Q: The target is Ribonuclease VapC, with this sequence: MKLLIDTNIFLEVILEQEKVKEAQALLSQVEKHKFFISDYSLHSIGLLLFRRRQHEVFRRFLKDMILEAGVTVIALAAQEMEDIIQAAQQFGLDFDDAYQYAVAADYNLTIVSFDSDFDRTERGRKTPKDLLEG

The starting binder is a nanobody, numbered sequentially along its chain: QVQLVESGGGLVQAGGSLRLSCAASGFTFSSNKMRWYRQAPGKEREWVAAISSDGRKAYYADSVKGRFTISRDNAKNTVYLQMNSLKPEDTAVYYCNVKRRIEPALKKDYWGQGTQVTVSA

Predicted complex (target, then binder):
């Protein structure tokens, strides 16, 4: 499947949170799925890790996921920014979620996220567990 | 310290009504969206309804549209869920929720203890 991986999935792995095993298991399925990360997610991960002074963690993330695993970085063009506003107003999403929704809609991707706020959208979401079971 | 305390659950016959309340403290209530979730035995927690910080926009899961109404009173720091035309499949523990950003890329969910709603056939 073509999957847009939301920021919280990568952070689950980077920060070794409660659901790290299912997130790692999904992200290891590189022959079954094509993985995408938005420029917004990549920037957000960088900001978090730099605030924590974890530059080497960010270097490893870039090397492992973006350069070697081939996770594709994608972005919205400036003329598509209105779609963020429309998604936020239509579904009651904050900027972060509205950006991800707009990117997923533009590239026709399935959203993978632990954030249940996507459940009120037309596209919905999948969790790593949903994709591993099905 | 964020605290959410749900109340108003109980046992009701199918077709009946209940009104849930969630008293909130420890954050600026009027600046935050509020949400209701529910969890039936053996199932994952599912979203039910959400309301904007000023109370002007409300959103509902398809399974409850037309039957449930979310509202809020920012002067009392309280969010409500009016549940009408209840069905046995509405039986669940109902949770109040707020999601708050704690770092640039990290949001945290805060949950109440939940209130049991049981709908008998």
């Amino acid at each position: 499947m073509k999957l847009l991986i939301d920021t919280n999935i990568f952070l689950e792995v980077i920060l070794e949170q409660e659901k790290v095993k299912e997130a790692q298991a999904l992200l290891s399925q590189v022959e079954k799925h094509k993985f995408f990360i938005s420029d917004y997610s990549l920037h957000s991960i960088g900001l978090l890790l730099f605030r924590r002074r974890q530059h080497e963690v960010f270097r490893r993330f870039l090397k492992d996921m973006i350069l070697e695993a081939g996770v594709t970085v994608i972005a919205l063009a400036a003329q598509e920014m209105e779609d963020i506003i429309q998604a936020a107003q239509q579904f009651g999403l904050d900027f972060d979620d509205a950006y991800q929704y707009a990117v997923a809609a533009d590239y026709n991707l399935t959203i993978v996220s632990f954030d249940s706020d996507f459940d009120r959208t037309e596209r919905g979401r999948k969790t790593p567990k949903d994709l591993l079971e099905g | 310290q964020v605290q959410l305390v749900e109340s108003g659950g109980g046992l009701v016959q199918a077709g009946g009504s209940l009104r849930l309340s969630c008293a909130a403290s420890g954050f600026t209530f009027s600046s935050n969206k509020m949400r209701w979730y529910r969890q039936a035995p053996g199932k994952e927690r599912e979203w039910v309804a959400a309301i904007s910080s000023d109370g002007r926009k409300a959103y509902y899961a398809d399974s409850v549209k037309g039957r449930f109404t979310i509202s809020r009173d920012n002067a009392k720091n309280t969010v409500y869920l009016q549940m009408n035309s209840l069905k046995p499949e509405d039986t669940a523990v109902y949770y109040c929720n707020v999601k708050r950003r704690i770092e640039p890329a990290l949001k945290k969910d805060y949950w109440g203890q939940g209130t049991q709603v049981t709908v008998s056939a």

A: All structures and binding effects here are computed predictions, not experimental measurements.

Q: True or false: compared with the starting design, A50S changes predicted binding very little.

A: False; predicted binding deteriorates. The binder's A50, in CDR2, only grazes the target's R120. With serine there, the complex cannot be modelled reliably, so the contacts offer no explanation. The starting design remains the parent for the next edit.

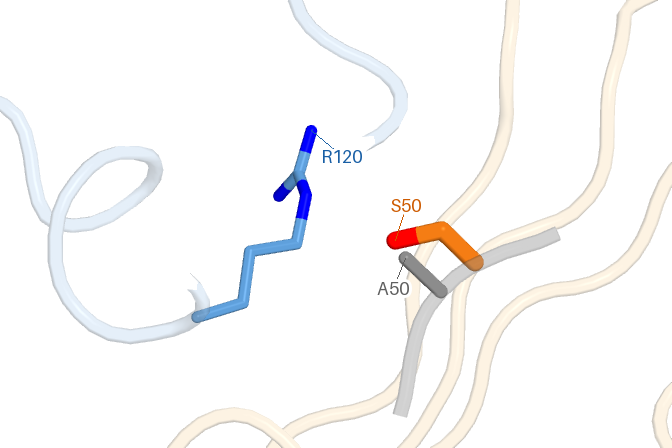
A50S beside target R120, with the old side chain in gray, the new one in orange and the target in blue. Here and below, any dashes link polar atoms that lie close in one sampled model; only those that persist from model to model count as bonds in the text.

Q: Is the K33Y variant predicted to bind less well than the parent?

A: No, it is predicted to bind better. In CDR1, K33 donates a hydrogen bond to the backbone of target G92, but also brings its positive charge near target R120. Tyrosine gives up that bond and rests against G92. Relief from repulsion, the new packing, or both could account for the gain. K33Y is carried forward.

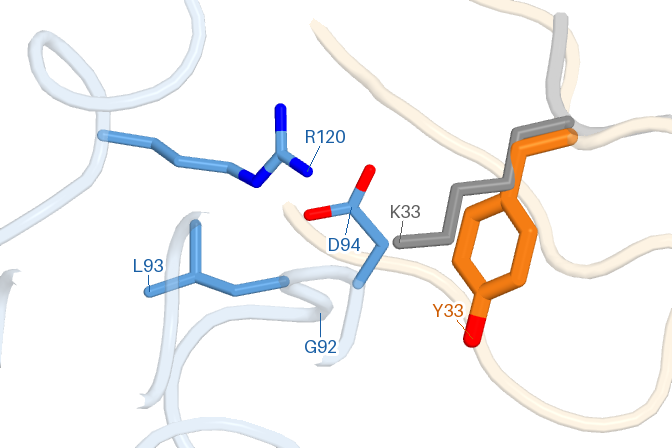
K33Y with target G92, L93, D94 and R120.

Q: Is Y59H expected to be affinity-enhancing or affinity-reducing?

A: Expected to be neither. Y59, in CDR2, lies against target F91 and G92 and hydrogen-bonds to the backbone of Q89. Histidine loses that bond but sits against F91 and R120, while binder K99 trades packing against target D117 for a salt bridge to it. A smaller ring seems adequate here. The parent keeps Y59.

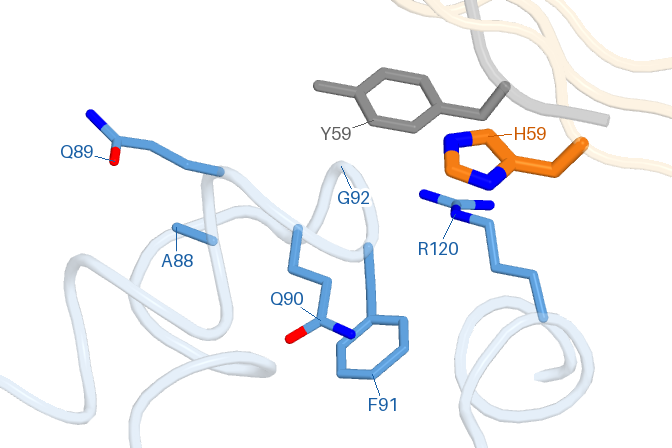
Y59H with target Q89, F91, G92 and R120.

Q: Would the E103R variant be predicted to bind better or worse than the parent?

A: Far worse. E103, in CDR3, forms a salt bridge with target R52. Arginine reverses the charge next to R52 and its neighbor R51, so repulsion is a likely cause, though no dependable model of the complex emerges to show it. The edit is dropped.

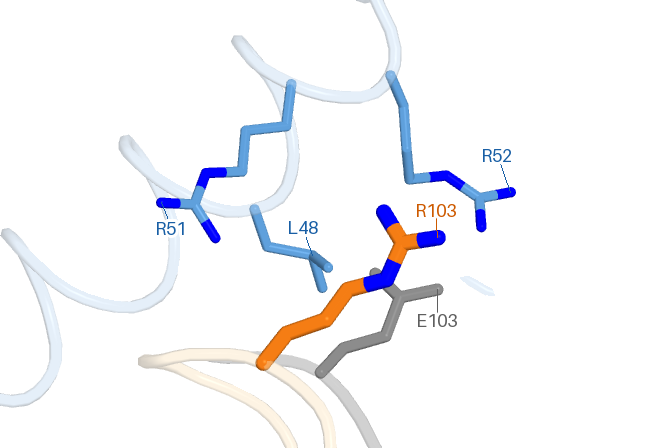
E103R with target L48, R51 and R52.

Q: True or false: E103Y changes predicted binding very little.

A: False; predicted binding deteriorates. Tyrosine adds no positive charge, but it cannot replace the salt bridge to target R52, and the binder's placement is again uncertain. This suggests that the negative charge itself is useful, so E103 stays.

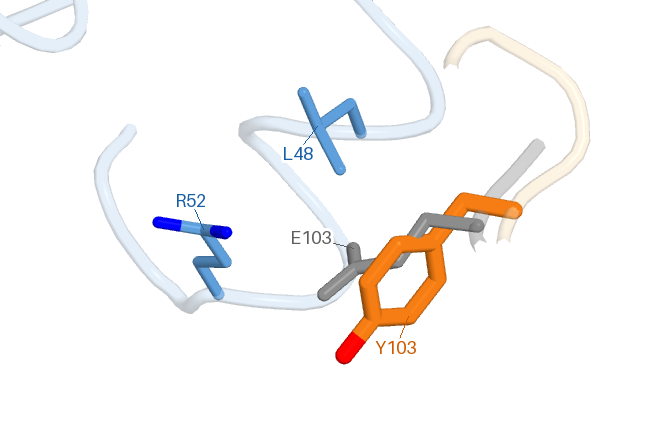
E103Y with target L48 and R52.

Q: Is the K57S variant expected to bind less well than the parent?

A: No, about as well. K57, in CDR2, merely brushes target Q89, and the shorter serine makes no consistent contact with the target. There appears to be little to lose at this edge of the interface. The parent is unchanged.

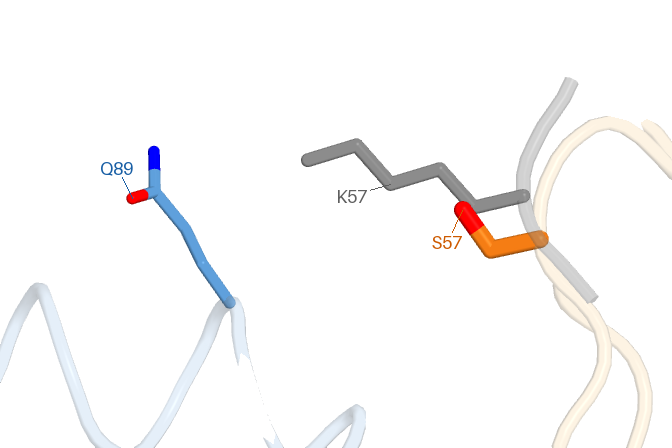
K57S near target Q89.

Q: Is R101Y expected to enhance or reduce affinity?

A: Expected to reduce it. R101, in CDR3, pairs with target D96, part of an acidic patch that includes D94 and D97. A neutral tyrosine cannot form that salt bridge, which plausibly explains the loss, although the variant's modelled arrangement is too uncertain to inspect. R101 is retained.

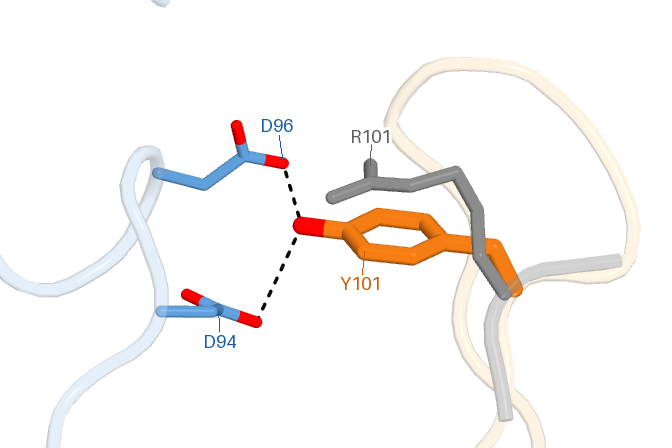
R101Y with target D94 and D96.

Q: Would the K99V variant bind better or worse than the parent, according to the predictions?

A: Much worse. K99, in CDR3, lies along target D115 and D117 and makes a salt bridge with D115. Valine is short, branched and uncharged, and the variant yields no trustworthy model of the complex. These aspartates probably call for the reach and charge of lysine, which stays.

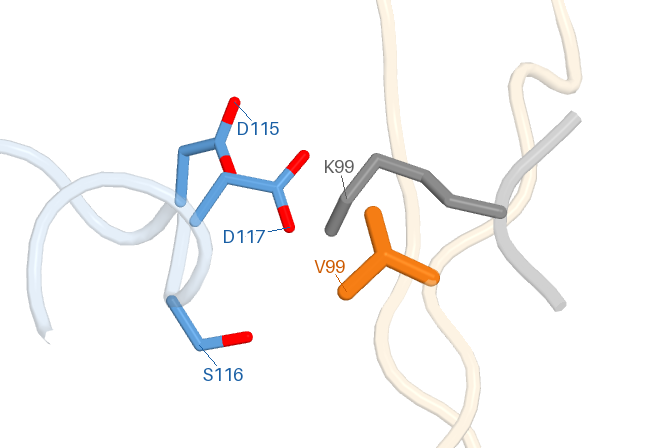
K99V with target D115, S116 and D117.

Q: True or false: A105P has little effect on predicted binding.

A: False; predicted binding improves greatly. A105, in CDR3, sits against target S44 and L48. Proline keeps those contacts and extends to T7 and L11. Nearby, binder E103 gains a salt bridge to target R51, and binder P104 exchanges packing against R51 for a backbone hydrogen bond to it.

The proline ring likely fills this largely nonpolar site between helices more completely, and its restricted backbone may steady the loop. A105P joins the parent.

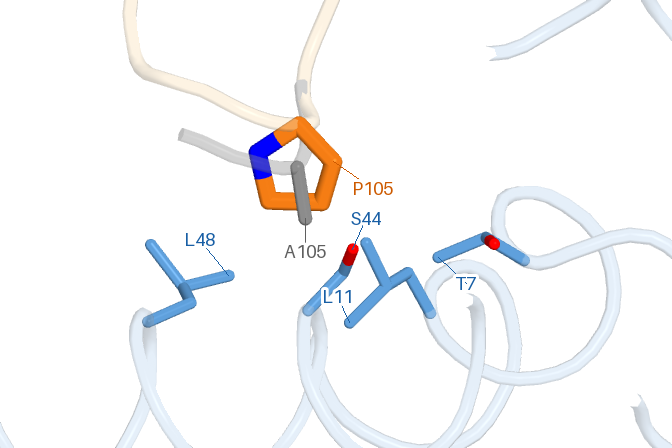
A105P with target T7, L11, S44 and L48.

Q: Is the Y33S variant predicted to bind less well than the parent?

A: No, just about as well. The tyrosine leans on target G92, whereas serine has no lasting target contact. Binder K57 also loses a hydrogen bond that it makes to the backbone of target Q89 in the current parent. Since the ring is dispensable here, the earlier K33Y gain may have come mainly from removing a positive charge near target R120. The parent keeps Y33.

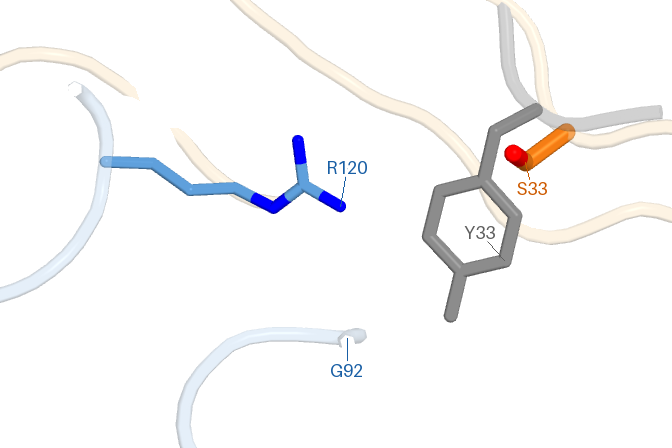
Y33S with target G92 and R120.

Q: Is E103F expected to be affinity-enhancing or affinity-reducing?

A: Expected to be strongly reducing. E103 now rests on target L48 and forms salt bridges with R51 and R52. Phenylalanine lies against L48 and R51 but cannot pair with their arginine charges at R51 and R52, and the backbone hydrogen bond from binder P104 to R51 disappears. Together with the arginine and tyrosine variants, this suggests that bulk is no substitute for an acidic side chain. E103 remains.

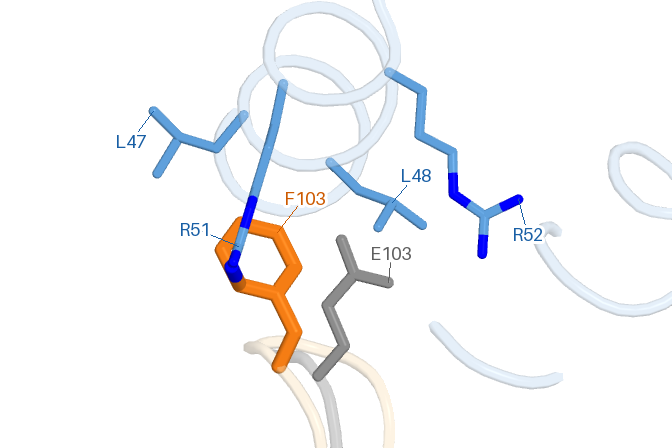
E103F with target L47, L48, R51 and R52.

Q: Would the Y59A variant be expected to bind better or worse than the parent?

A: Far worse. In this parent, Y59 covers target F91, G92 and R120 and hydrogen-bonds to the backbone of G92. Alanine leaves only a glancing contact with R120. Histidine was tolerated earlier, so the important feature is probably a side chain large enough to cover this surface, more than the tyrosine hydroxyl. Y59 is kept.

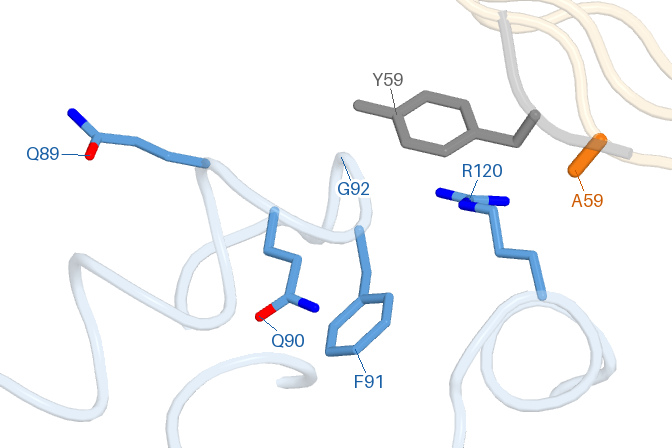
Y59A with target Q89, F91, G92 and R120.

Q: True or false: P104F leaves predicted binding nearly unchanged.

A: False; predicted binding improves. P104, in CDR3, holds target R51 through a backbone hydrogen bond. Phenylalanine preserves that bond and adds side-chain contact with target Y40 and S44, while binder E103 gains packing against R51. The larger aromatic ring seems to use helix surface that proline leaves uncovered. P104F is carried forward.

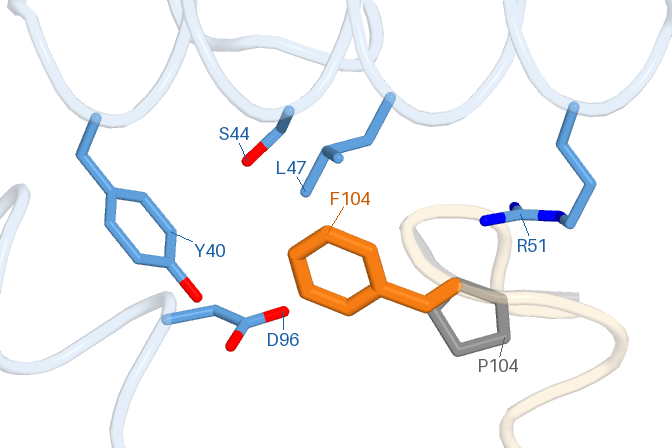
P104F with target Y40, S44, L47 and R51.

Q: Is the K57R variant predicted to bind less well than the parent?

A: No, about equally well. Lysine and arginine each hydrogen-bond to the backbone of target Q89. Binder Y59 gains a bond to that backbone too, and binder K107 gains a salt bridge to target D96, yet these additions bring no clear predicted benefit. As with serine, the choice at position 57 seems to matter little. K57 stays.

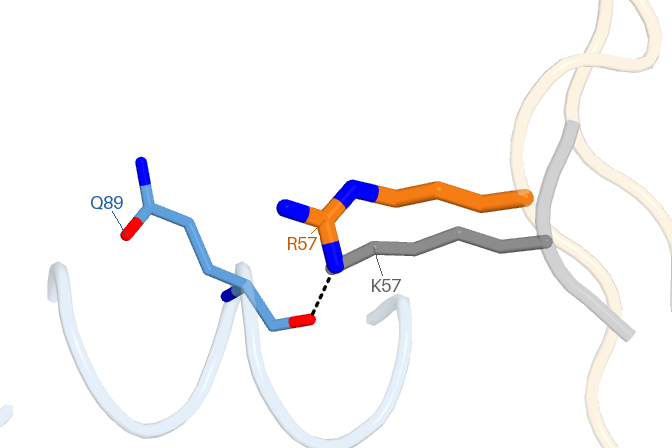
K57R beside target Q89.

Q: Is P105N expected to enhance or reduce affinity?

A: Expected to reduce it sharply. Proline nestles among target T7, L11, S44 and L48. Asparagine hydrogen-bonds to T7 and S44 and touches D96, but abandons the leucines. Binder F104 loses its contacts with target Y40 and S44 and its backbone bond to R51, packing against R51 instead.

Binder K99 gains salt bridges to target D97 and D117, but the new polar contacts apparently cannot repay the lost nonpolar fit and the disturbance to the loop. The parent keeps P105.

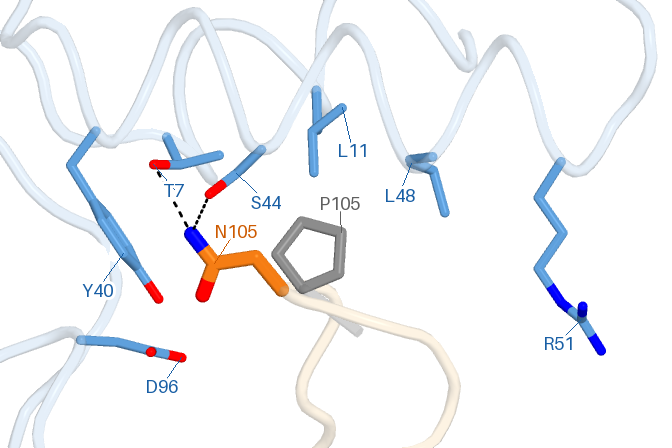
P105N with target T7, L11, S44, L48 and D96.

Q: Would the R35V variant be predicted to bind better or worse than the parent?

A: Better. R35, in CDR1, forms a salt bridge with target D117 but sits close to the like charge of target R120. Valine gives up the bridge and only skims R120. Around it, binder W47 gains a hydrogen bond to the backbone of target D119, A50 settles against R120, and Y59 bonds to the backbone of Q89.

Binder Y59 also loses its contact with R120, and binder E44 loses its salt bridge to target K129. Removing a bulky positive group near R120 may let the surfaces fit together well enough to outweigh these losses. R35V is carried forward.

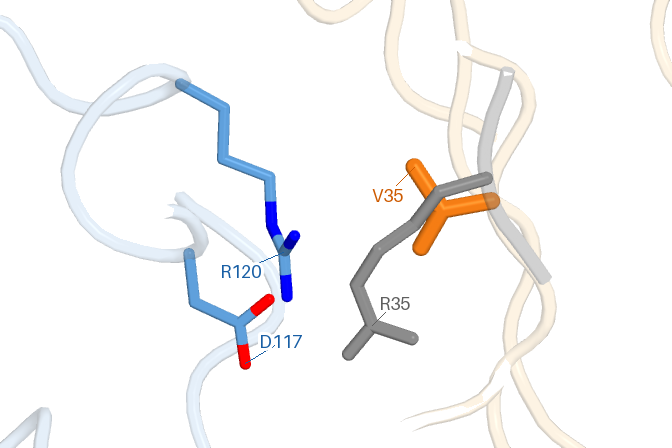
R35V with target D117 and R120.

Q: Which design is best overall?

A: The one combining K33Y, R35V, P104F and A105P. It is predicted to bind far better than the starting design, and its interface is modelled with confidence.

Its sequence is: QVQLVESGGGLVQAGGSLRLSCAASGFTFSSNYMVWYRQAPGKEREWVAAISSDGRKAYYADSVKGRFTISRDNAKNTVYLQMNSLKPEDTAVYYCNVKRRIEFPLKKDYWGQGTQVTVSA

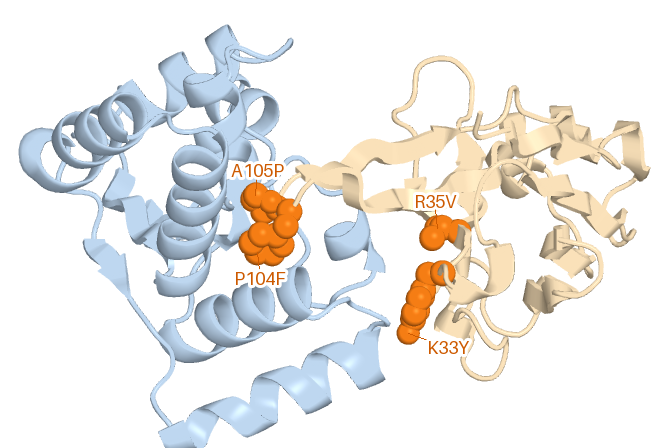
The whole final complex, with the target in pale blue, the binder in pale orange and the side chains that differ from the start as orange spheres.

Q: What does this target want from a binder?

A: The predictions favor a CDR3 that matches local charge and fills the nonpolar surface. Binder K99 and R101 supply positive charges for target D115 and for D94 and D96, respectively, while E103 supplies a negative charge for target R51 and R52. Aromatic F104 covers target Y40 and S44, and compact, nonpolar P105 fits among T7, L11, S44 and L48.

Outside CDR3, the predictions favor a ring at binder position 59 against target F91, alanine over serine at 50, and uncharged residues at 33 and 35 near target R120. Position 57 tolerates both substitutions tried.

Other modelled contacts are untested by edits: binder Y37 with target S116, W47 with D119 and R120, L106 with L15 and L48, and K107 with the acidic patch.

The predictions argue against removing the charges at binder positions 99, 101 and 103, shrinking 59 to alanine, or putting a polar side chain such as asparagine at 105. They also disfavor positive charge crowding target R120, even when it comes with a hydrogen bond or a salt bridge.